# Tuning a nanobody against HypA

A histidine on a helix, next to a strand that leads into an acidic tail, marked this site on HypA, a hydrogenase maturation nickel metallochaperone from Gemmatimonadota. All structures and binding outcomes here were computed, not measured.

Target sequence: MHEMSLALEVCRIAKRHVSREQLEQIVEVGIEVGDQSGVEPDSLEFWLESMLTTPPFKQGRPVITRVRGDVLRVSYLEVDDGRPDD

Starting nanobody: EVQLVESGGGLVQPGGSLRLSCAASGFTGSPKYMSWVRQAPGKGLEWIGRISRSGSTTYNPSLESLVTISRDNSKNTLYLQMNSLRAEDTATYYCARSGYGIVPLHGVPGLDVWGQGTTVTVSS

The two are predicted to dock like this:
């Protein structure tokens, strides 16, 4: 449940950094997880895979980078706002 | 060819102000985000902030009171205004383009075109 609460916080960060319409356009969320953070990366990934495909999100997936130290942060979002040939 | 060229670095006294410029050339589309990044001597890269195509900015919270990022679309130029400079602000300052669709929030993820940098020295 600790990782579920962290996943909700990641979703809140995403909501602050793009428009409501762009939430459905998020395809990737980059997260850094340190080896001294107390966070289980696989558990966080599990919750984020569920949340980033559930409204208001649609098609996002987490990308977790394991780093050293007491680190937990969202490093980037990737937004796909469509293609000219679609 | 795609190029980013920083300018405006130099020696400045503590408490002073400086405006850096980043001239962009060779781009066929407007990148959604441009960033400023710095590297102090002996330290790692530190992300300063980003600006969107429409001018919306986000800053590293530790630097937010010191810096302002702006752009001039008519000149294809990105600016970094720095105020109240301290010795710890001595660094090489880079501008960089985010890859298509990337919104960098921390560090330097997804920056795919970099300038060569301009050096700022803050010294009495």
């Amino acid at each position: 449940m600790h990782e579920m609460s962290l996943a909700l916080e990641v979703c809140r960060i995403a909501k602050r950094h793009v428009s409501r319409e762009q939430l459905e356009q998020i395809v990737e969320v980059g997260i850094e997880v340190g080896d001294q953070s107390g966070v289980e990366p696989d558990s966080l990934e599990f919750w984020l895979e569920s949340m980033l495909t559930t409204p208001p999100f649609k098609q996002g997936r987490p990308v977790i980078t394991r780093v050293r130290g007491d680190v937990l942060r969202v490093s980037y979002l990737e937004v796909d706002d469509g293609r000219p040939d679609d | 060819e795609v190029q980013l060229v920083e300018s405006g670095g130099g020696l400045v006294q503590p408490g002073g102000s400086l405006r850096l410029s980043c001239a962009a050339s060779g781009f066929t589309g407007s990148p959604k985000y441009m960033s400023w990044v710095r590297q102090a001597p002996g330290k790692g890269l530190e992300w300063i902030g980003r600006i969107s195509r429409s001018g919306s900015t986000t800053y590293n919270p530790s630097l937010e009171s010191l810096v302002t990022i702006s752009r001039d679309n008519s000149k294809n130029t990105l600016y970094l205004q720095m105020n109240s400079l301290r010795a710890e602000d001595t660094a090489t300052y880079y501008c960089a383009r985010s890859g298509y669709g990337i919104v960098p929030l921390h560090g330097v993820p997804g920056l795919d075109v970099w300038g060569q940098g301009t050096t700022v020295t803050v010294s009495s």

Numbering is sequential along each chain, with no antibody scheme. At the start, the binder's CDR3 loop lay along the target's strand, with Gly101, Val103, Leu105 and His106 making backbone hydrogen bonds to it. Each design made swaps in the parent, the best binder so far.

Design 1. Swapping lysine 32 to tyrosine decreased predicted affinity relative to the parent. Lys32, in CDR1, had formed a salt bridge with the target's Asp81, and the variant had no reliable pose. Losing a positive charge beside the acidic tail was a plausible cause.

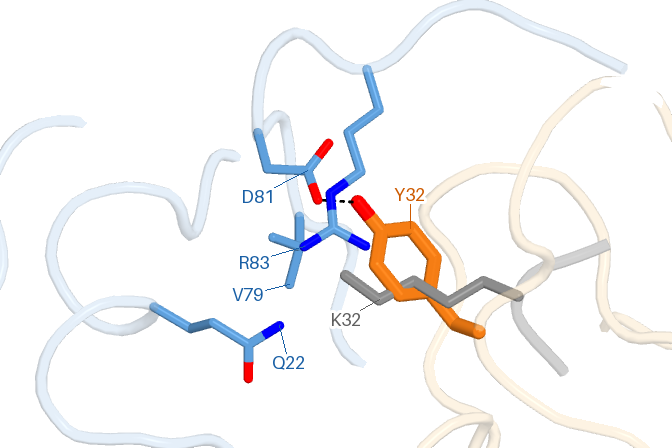
Lysine 32 to tyrosine, old side chain gray and new orange, with the target's Gln22, Val79, Asp81 and Arg83 in blue. In every panel, a dashed line is a polar contact in that particular model; the text follows the consensus of the predictions, so the two can differ.

Design 2. With glycine 29 to phenylalanine, lysine 32 to tyrosine and histidine 106 to aspartate, modelled engagement of the target waned. Gly29 had made no lasting contact, but Lys32 had paired with HypA's Asp81 and His106 had rested against its Arg73. No dependable pose emerged, and the swaps' effects could not be separated.

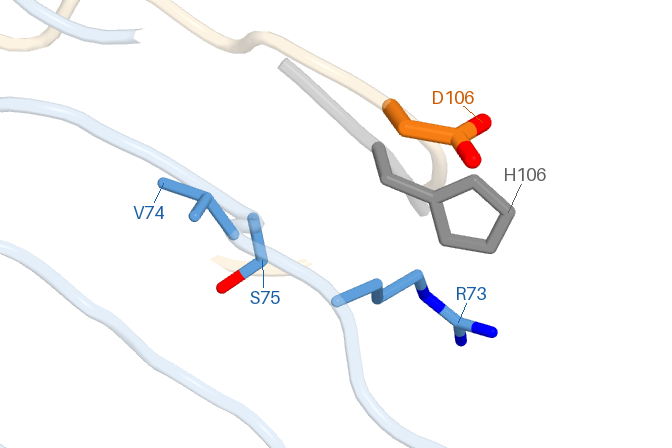
Histidine 106 to aspartate, beside the target's Arg73, Val74 and Ser75.

Design 3. In predicted binding, lysine 32 to arginine, threonine 58 to tyrosine and proline 104 to tyrosine were a step backward. Thr58, in CDR2, had grazed HypA's His17, and Pro104 its Ser75 and Tyr76. Arginine kept the charge, so added bulk may have been the trouble, though the pose was too uncertain to tell.

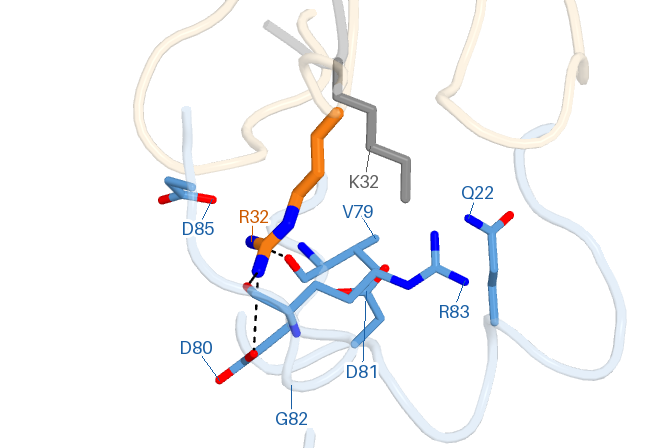
Lysine 32 to arginine, near the target's Asp80, Asp81 and Asp85.

Design 4. Following arginine 50 to glycine and leucine 105 to isoleucine, the nanobody was expected to bind more weakly. Arg50 had only brushed the target's His17, whereas Leu105 had nestled between that histidine and the strand from Val74 to Leu77. Isoleucine branches nearer the backbone and may have fitted poorly, but there was no firm pose to check.

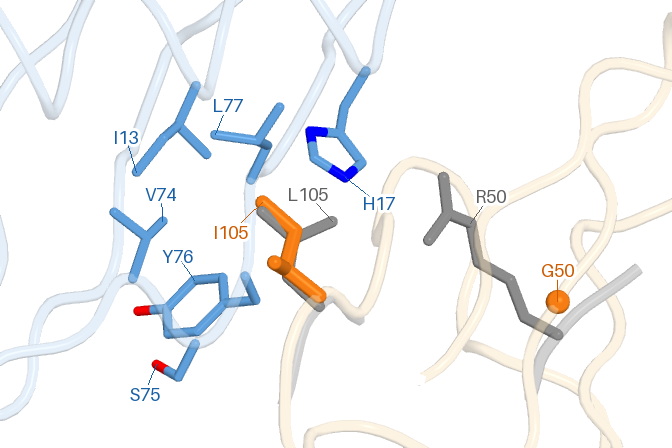
Leucine 105 to isoleucine and arginine 50 to glycine, with the target's Ile13, His17 and Val74.

Design 5. Swapping threonine 58 to asparagine and glycine 101 to tryptophan lowered computed affinity. Thr58 had made little contact, while Gly101 had bonded backbone to backbone with HypA's Val79. The variant could not be placed reliably, perhaps because a large ring crowded that pairing.

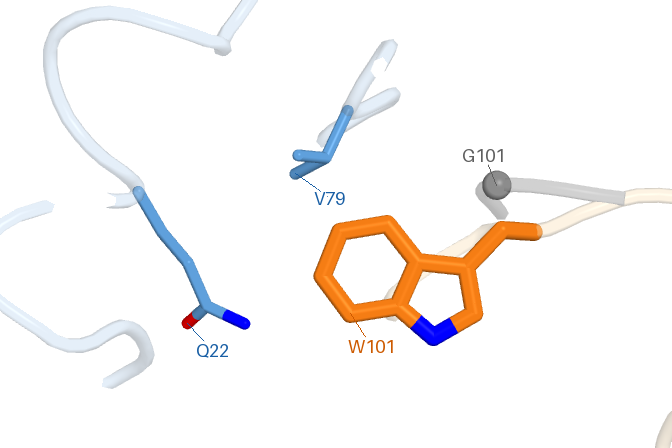
Glycine 101 to tryptophan, with the target's Gln22 and Val79.

Design 6. With proline 31 to arginine, lysine 32 to tyrosine and threonine 58 to isoleucine, predicted engagement intensified greatly. Where Pro31 had lacked a steady partner, Arg31 formed a salt bridge with the target's Asp86 and a hydrogen bond to its Pro84 backbone. Tyr32 gave up lysine's bridge to HypA's Asp81, instead lying against Asp86 and bonding to its backbone. Ile58 set a hydrophobic side chain against the target's His17, while Leu105 lost some packing on the strand. Since Tyr32 alone had hurt, it apparently needed one or both companions. This became the parent.

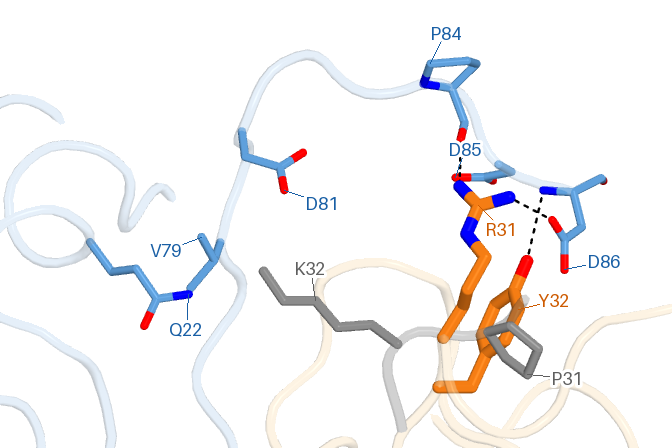
Lysine 32 to tyrosine and proline 31 to arginine, with the target's Asp81, Pro84 and Asp86.

Design 7. For modelled binding, arginine 31 to lysine with leucine 105 to tyrosine was a large step backward. Arg31 had held HypA's Asp86, and Leu105 had sat against its His17 and Val74. Lysine preserved the charge, which cast suspicion on the bulkier tyrosine, but no trustworthy pose settled the matter.

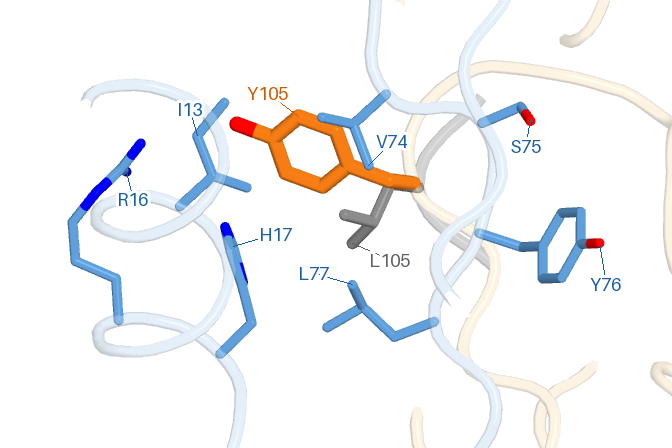
Leucine 105 to tyrosine, among the target's Ile13, Arg16, His17 and Val74.

Design 8. Following histidine 106 to valine, the nanobody was predicted to bind far more weakly. Valine kept both the packing against the target's Arg73 and the backbone bond to its Ser75. Elsewhere, the binder's Tyr100 lost its hydrogen bond to HypA's Asp81 and met Pro84. These changes hardly explained so large a loss, though histidine's flat ring may suit the arginine especially well.

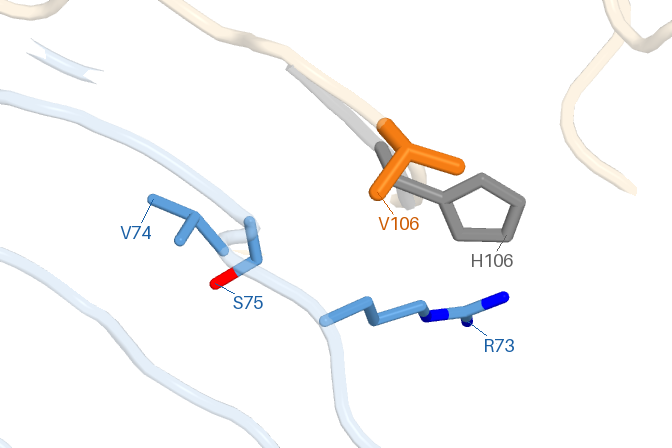
Histidine 106 to valine, beside the target's Arg73, Val74 and Ser75.

Design 9. Swapping arginine 31 to tyrosine and glycine 99 to lysine increased predicted affinity. Tyr31 still leaned on HypA's Asp86, without the salt bridge, and Lys99 in CDR3 found no steady partner. The pose shifted: the binder's Tyr33 gained hydrogen bonds to the target's Asp80 and Asp81, while its Thr28, Tyr32 and Tyr100 lost contacts with the tail. Neither swap could be credited alone, and both were carried forward.

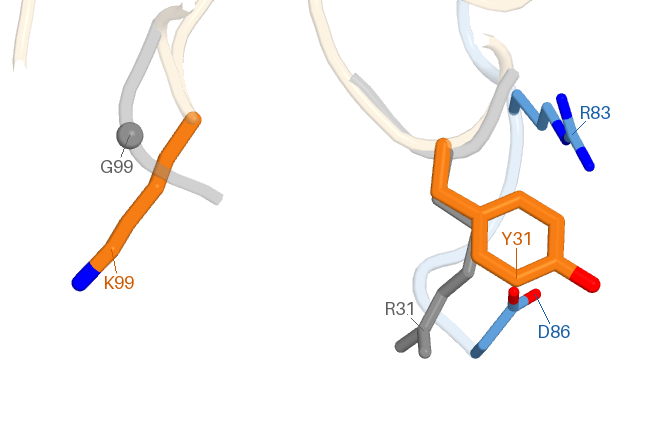
Arginine 31 to tyrosine and glycine 99 to lysine, with the old binder laid onto the new pose near the target's Arg83 and Asp86.

Design 10. With serine 52 to arginine, arginine 53 to glutamate and serine 54 to asparagine, computed engagement waned. Both CDR2 serines had hydrogen-bonded to HypA's Asp81, and Arg53 had formed salt bridges with its Asp80, Asp81 and Asp85. The pose moved, none of the replacements held on, and the binder's Tyr33 lost its bonds too, although Tyr100 gained contacts. The acidic tail may have repelled the glutamate.

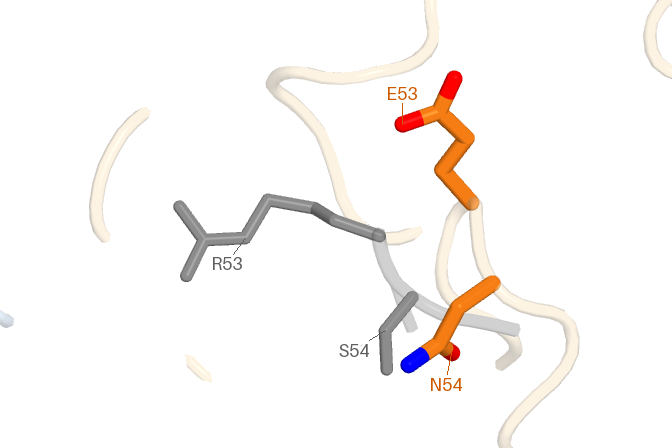
Arginine 53 to glutamate and serine 54 to asparagine, with the old binder laid onto the new pose and no target residue near enough to draw.

Design 11. In predicted binding, tyrosine 31 to arginine with glycine 101 to leucine was a major setback. Tyr31 had touched the target's Asp86 and Gly101 had paired with its Val79, but the variant's pose was unresolved. Arg31 had been tolerated earlier, so crowding by leucine seemed the likelier cause.

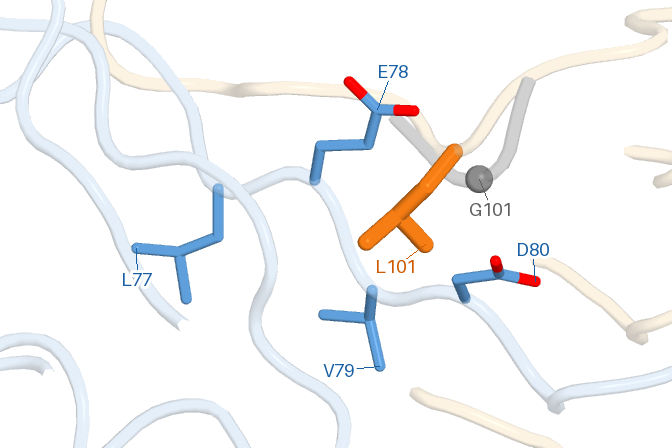
Glycine 101 to leucine, with the variant laid onto the parent's pose beside the target's Leu77 through Asp80.

Design 12. Following glycine 29 to phenylalanine, tyrosine 31 to asparagine and histidine 106 to aspartate, modelled binding was much weaker. Phe29 made no lasting contact, and Asn31 let go of HypA's Asp86. Asp106 added a salt bridge to the target's Arg73, but the pose shifted and the binder's Tyr33 lost its bonds to the tail. The new charge pair was evidently not enough.

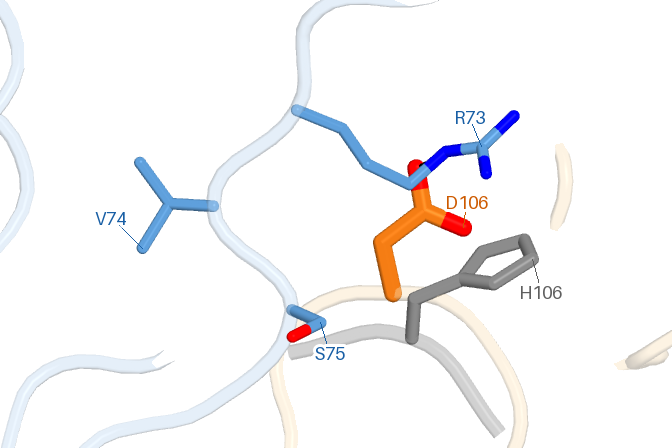
Histidine 106 to aspartate, with the target's Arg73, Val74 and Ser75.

Design 13. Swapping only glycine 29 to phenylalanine raised predicted affinity. Neither residue steadily touched the target, so the effect was probably indirect, perhaps through the shape of CDR1. In the shifted pose, Lys99 formed a salt bridge with HypA's Glu78 and Tyr100 regained its bond to Asp81, while the binder's Tyr31 and Tyr33 shed contacts. This became the parent.

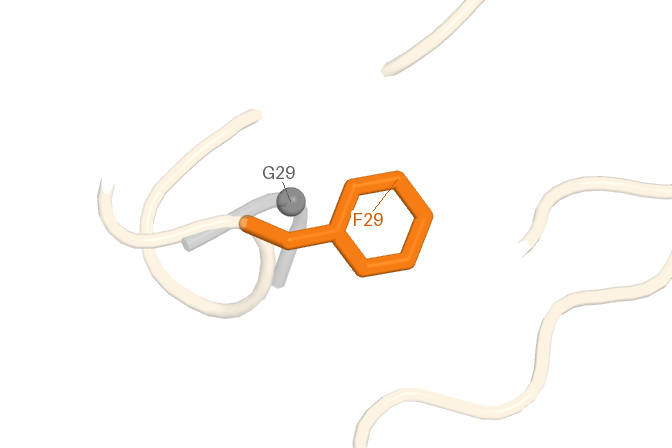
Glycine 29 to phenylalanine, with the old binder laid onto the new pose and no target residue within drawing range.

Design 14. With leucine 105 to tyrosine and histidine 106 to glutamine, predicted engagement waned sharply. The original pair had covered the target's His17, Val74 and Arg73 and bonded to its Ser75 backbone. No convincing pose remained. Tyrosine may again have been too big, but either swap could have done the damage.

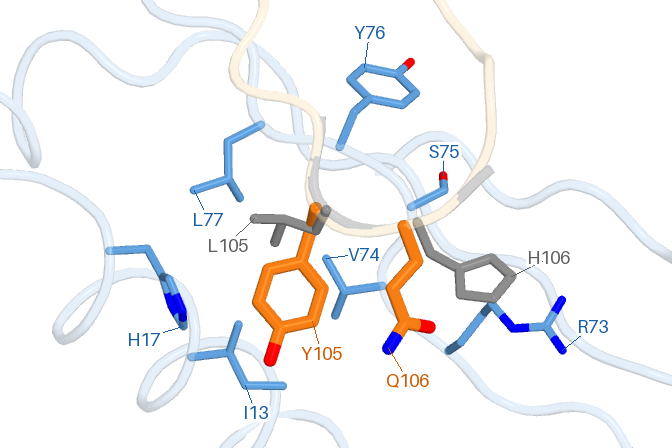
Leucine 105 to tyrosine and histidine 106 to glutamine, with the target's His17 and Arg73 through Leu77.

Design 15. For computed binding, threonine 28 to lysine, lysine 99 to arginine and histidine 106 to glutamine were a long step backward. Lys28 skimmed HypA's Asp86, where threonine had made no steady contact. Arg99 kept the bridge to the target's Glu78, and Gln106 still met its Arg73 and Ser75. The contacts left the drop unexplained, though it echoed the valine swap at 106.

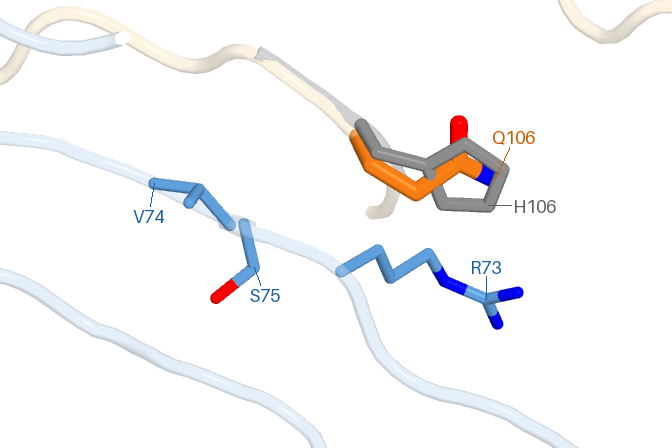
Histidine 106 to glutamine, beside the target's Arg73, Val74 and Ser75.

Design 16. Following histidine 106 to glycine and proline 109 to glutamate, the nanobody was expected to bind far more weakly. Gly106 kept the backbone bond but had no side chain to lay against HypA's Arg73. Glu109 retained proline's contact with the target's Tyr76 but lost Ser75. Both swaps may also have loosened CDR3.

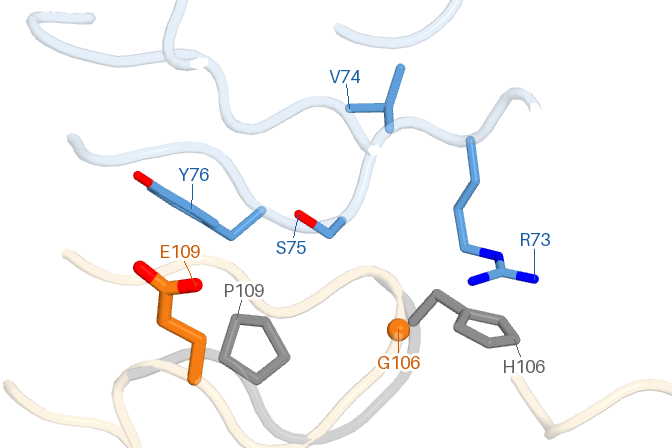
Proline 109 to glutamate and histidine 106 to glycine, with the target's Arg73 through Tyr76.

The best overall was design 13, predicted to bind far better than the start. It carried Phe29, Tyr31, Tyr32, Ile58 and Lys99, and its interface was modelled with confidence.

Final sequence: EVQLVESGGGLVQPGGSLRLSCAASGFTFSYYYMSWVRQAPGKGLEWIGRISRSGSTIYNPSLESLVTISRDNSKNTLYLQMNSLRAEDTATYYCARSKYGIVPLHGVPGLDVWGQGTTVTVSS

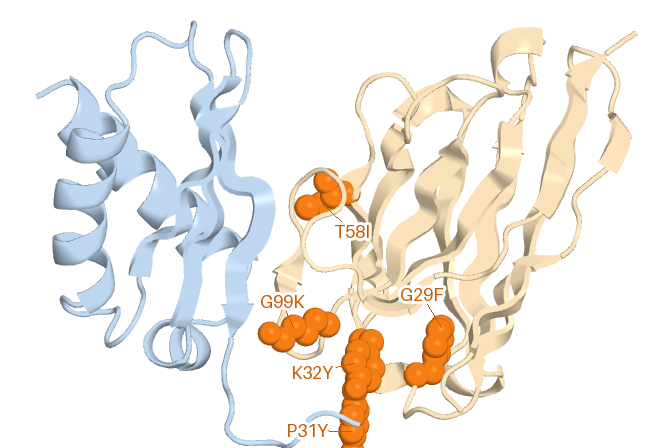
The whole final complex, target pale blue and binder pale orange, with side chains that differ from the start as orange spheres.

The predictions favored a CDR3 paired with HypA's strand, the backbones of binder residues 101, 103, 105 and 106 bonding to the target's Val79, Leu77 and Ser75. The binder's Ile102, Val103 and Pro109 supplied nonpolar packing, with Leu105 against the target's His17 and Val74, and His106 against its Arg73. Toward the acidic end, positive charge and tyrosines suited the site: Lys99 met HypA's Glu78, Tyr100 its Asp81 and Tyr32 its Asp86, although Tyr32 was favored only in combination. Phe29 helped without steady contact.

The clearest thing to avoid was replacing the binder's His106, even when its contacts survived. Enlarging Gly101, reshaping Leu105 and putting an acid at position 53 were also disfavored in the predictions, though each was tested only alongside other swaps.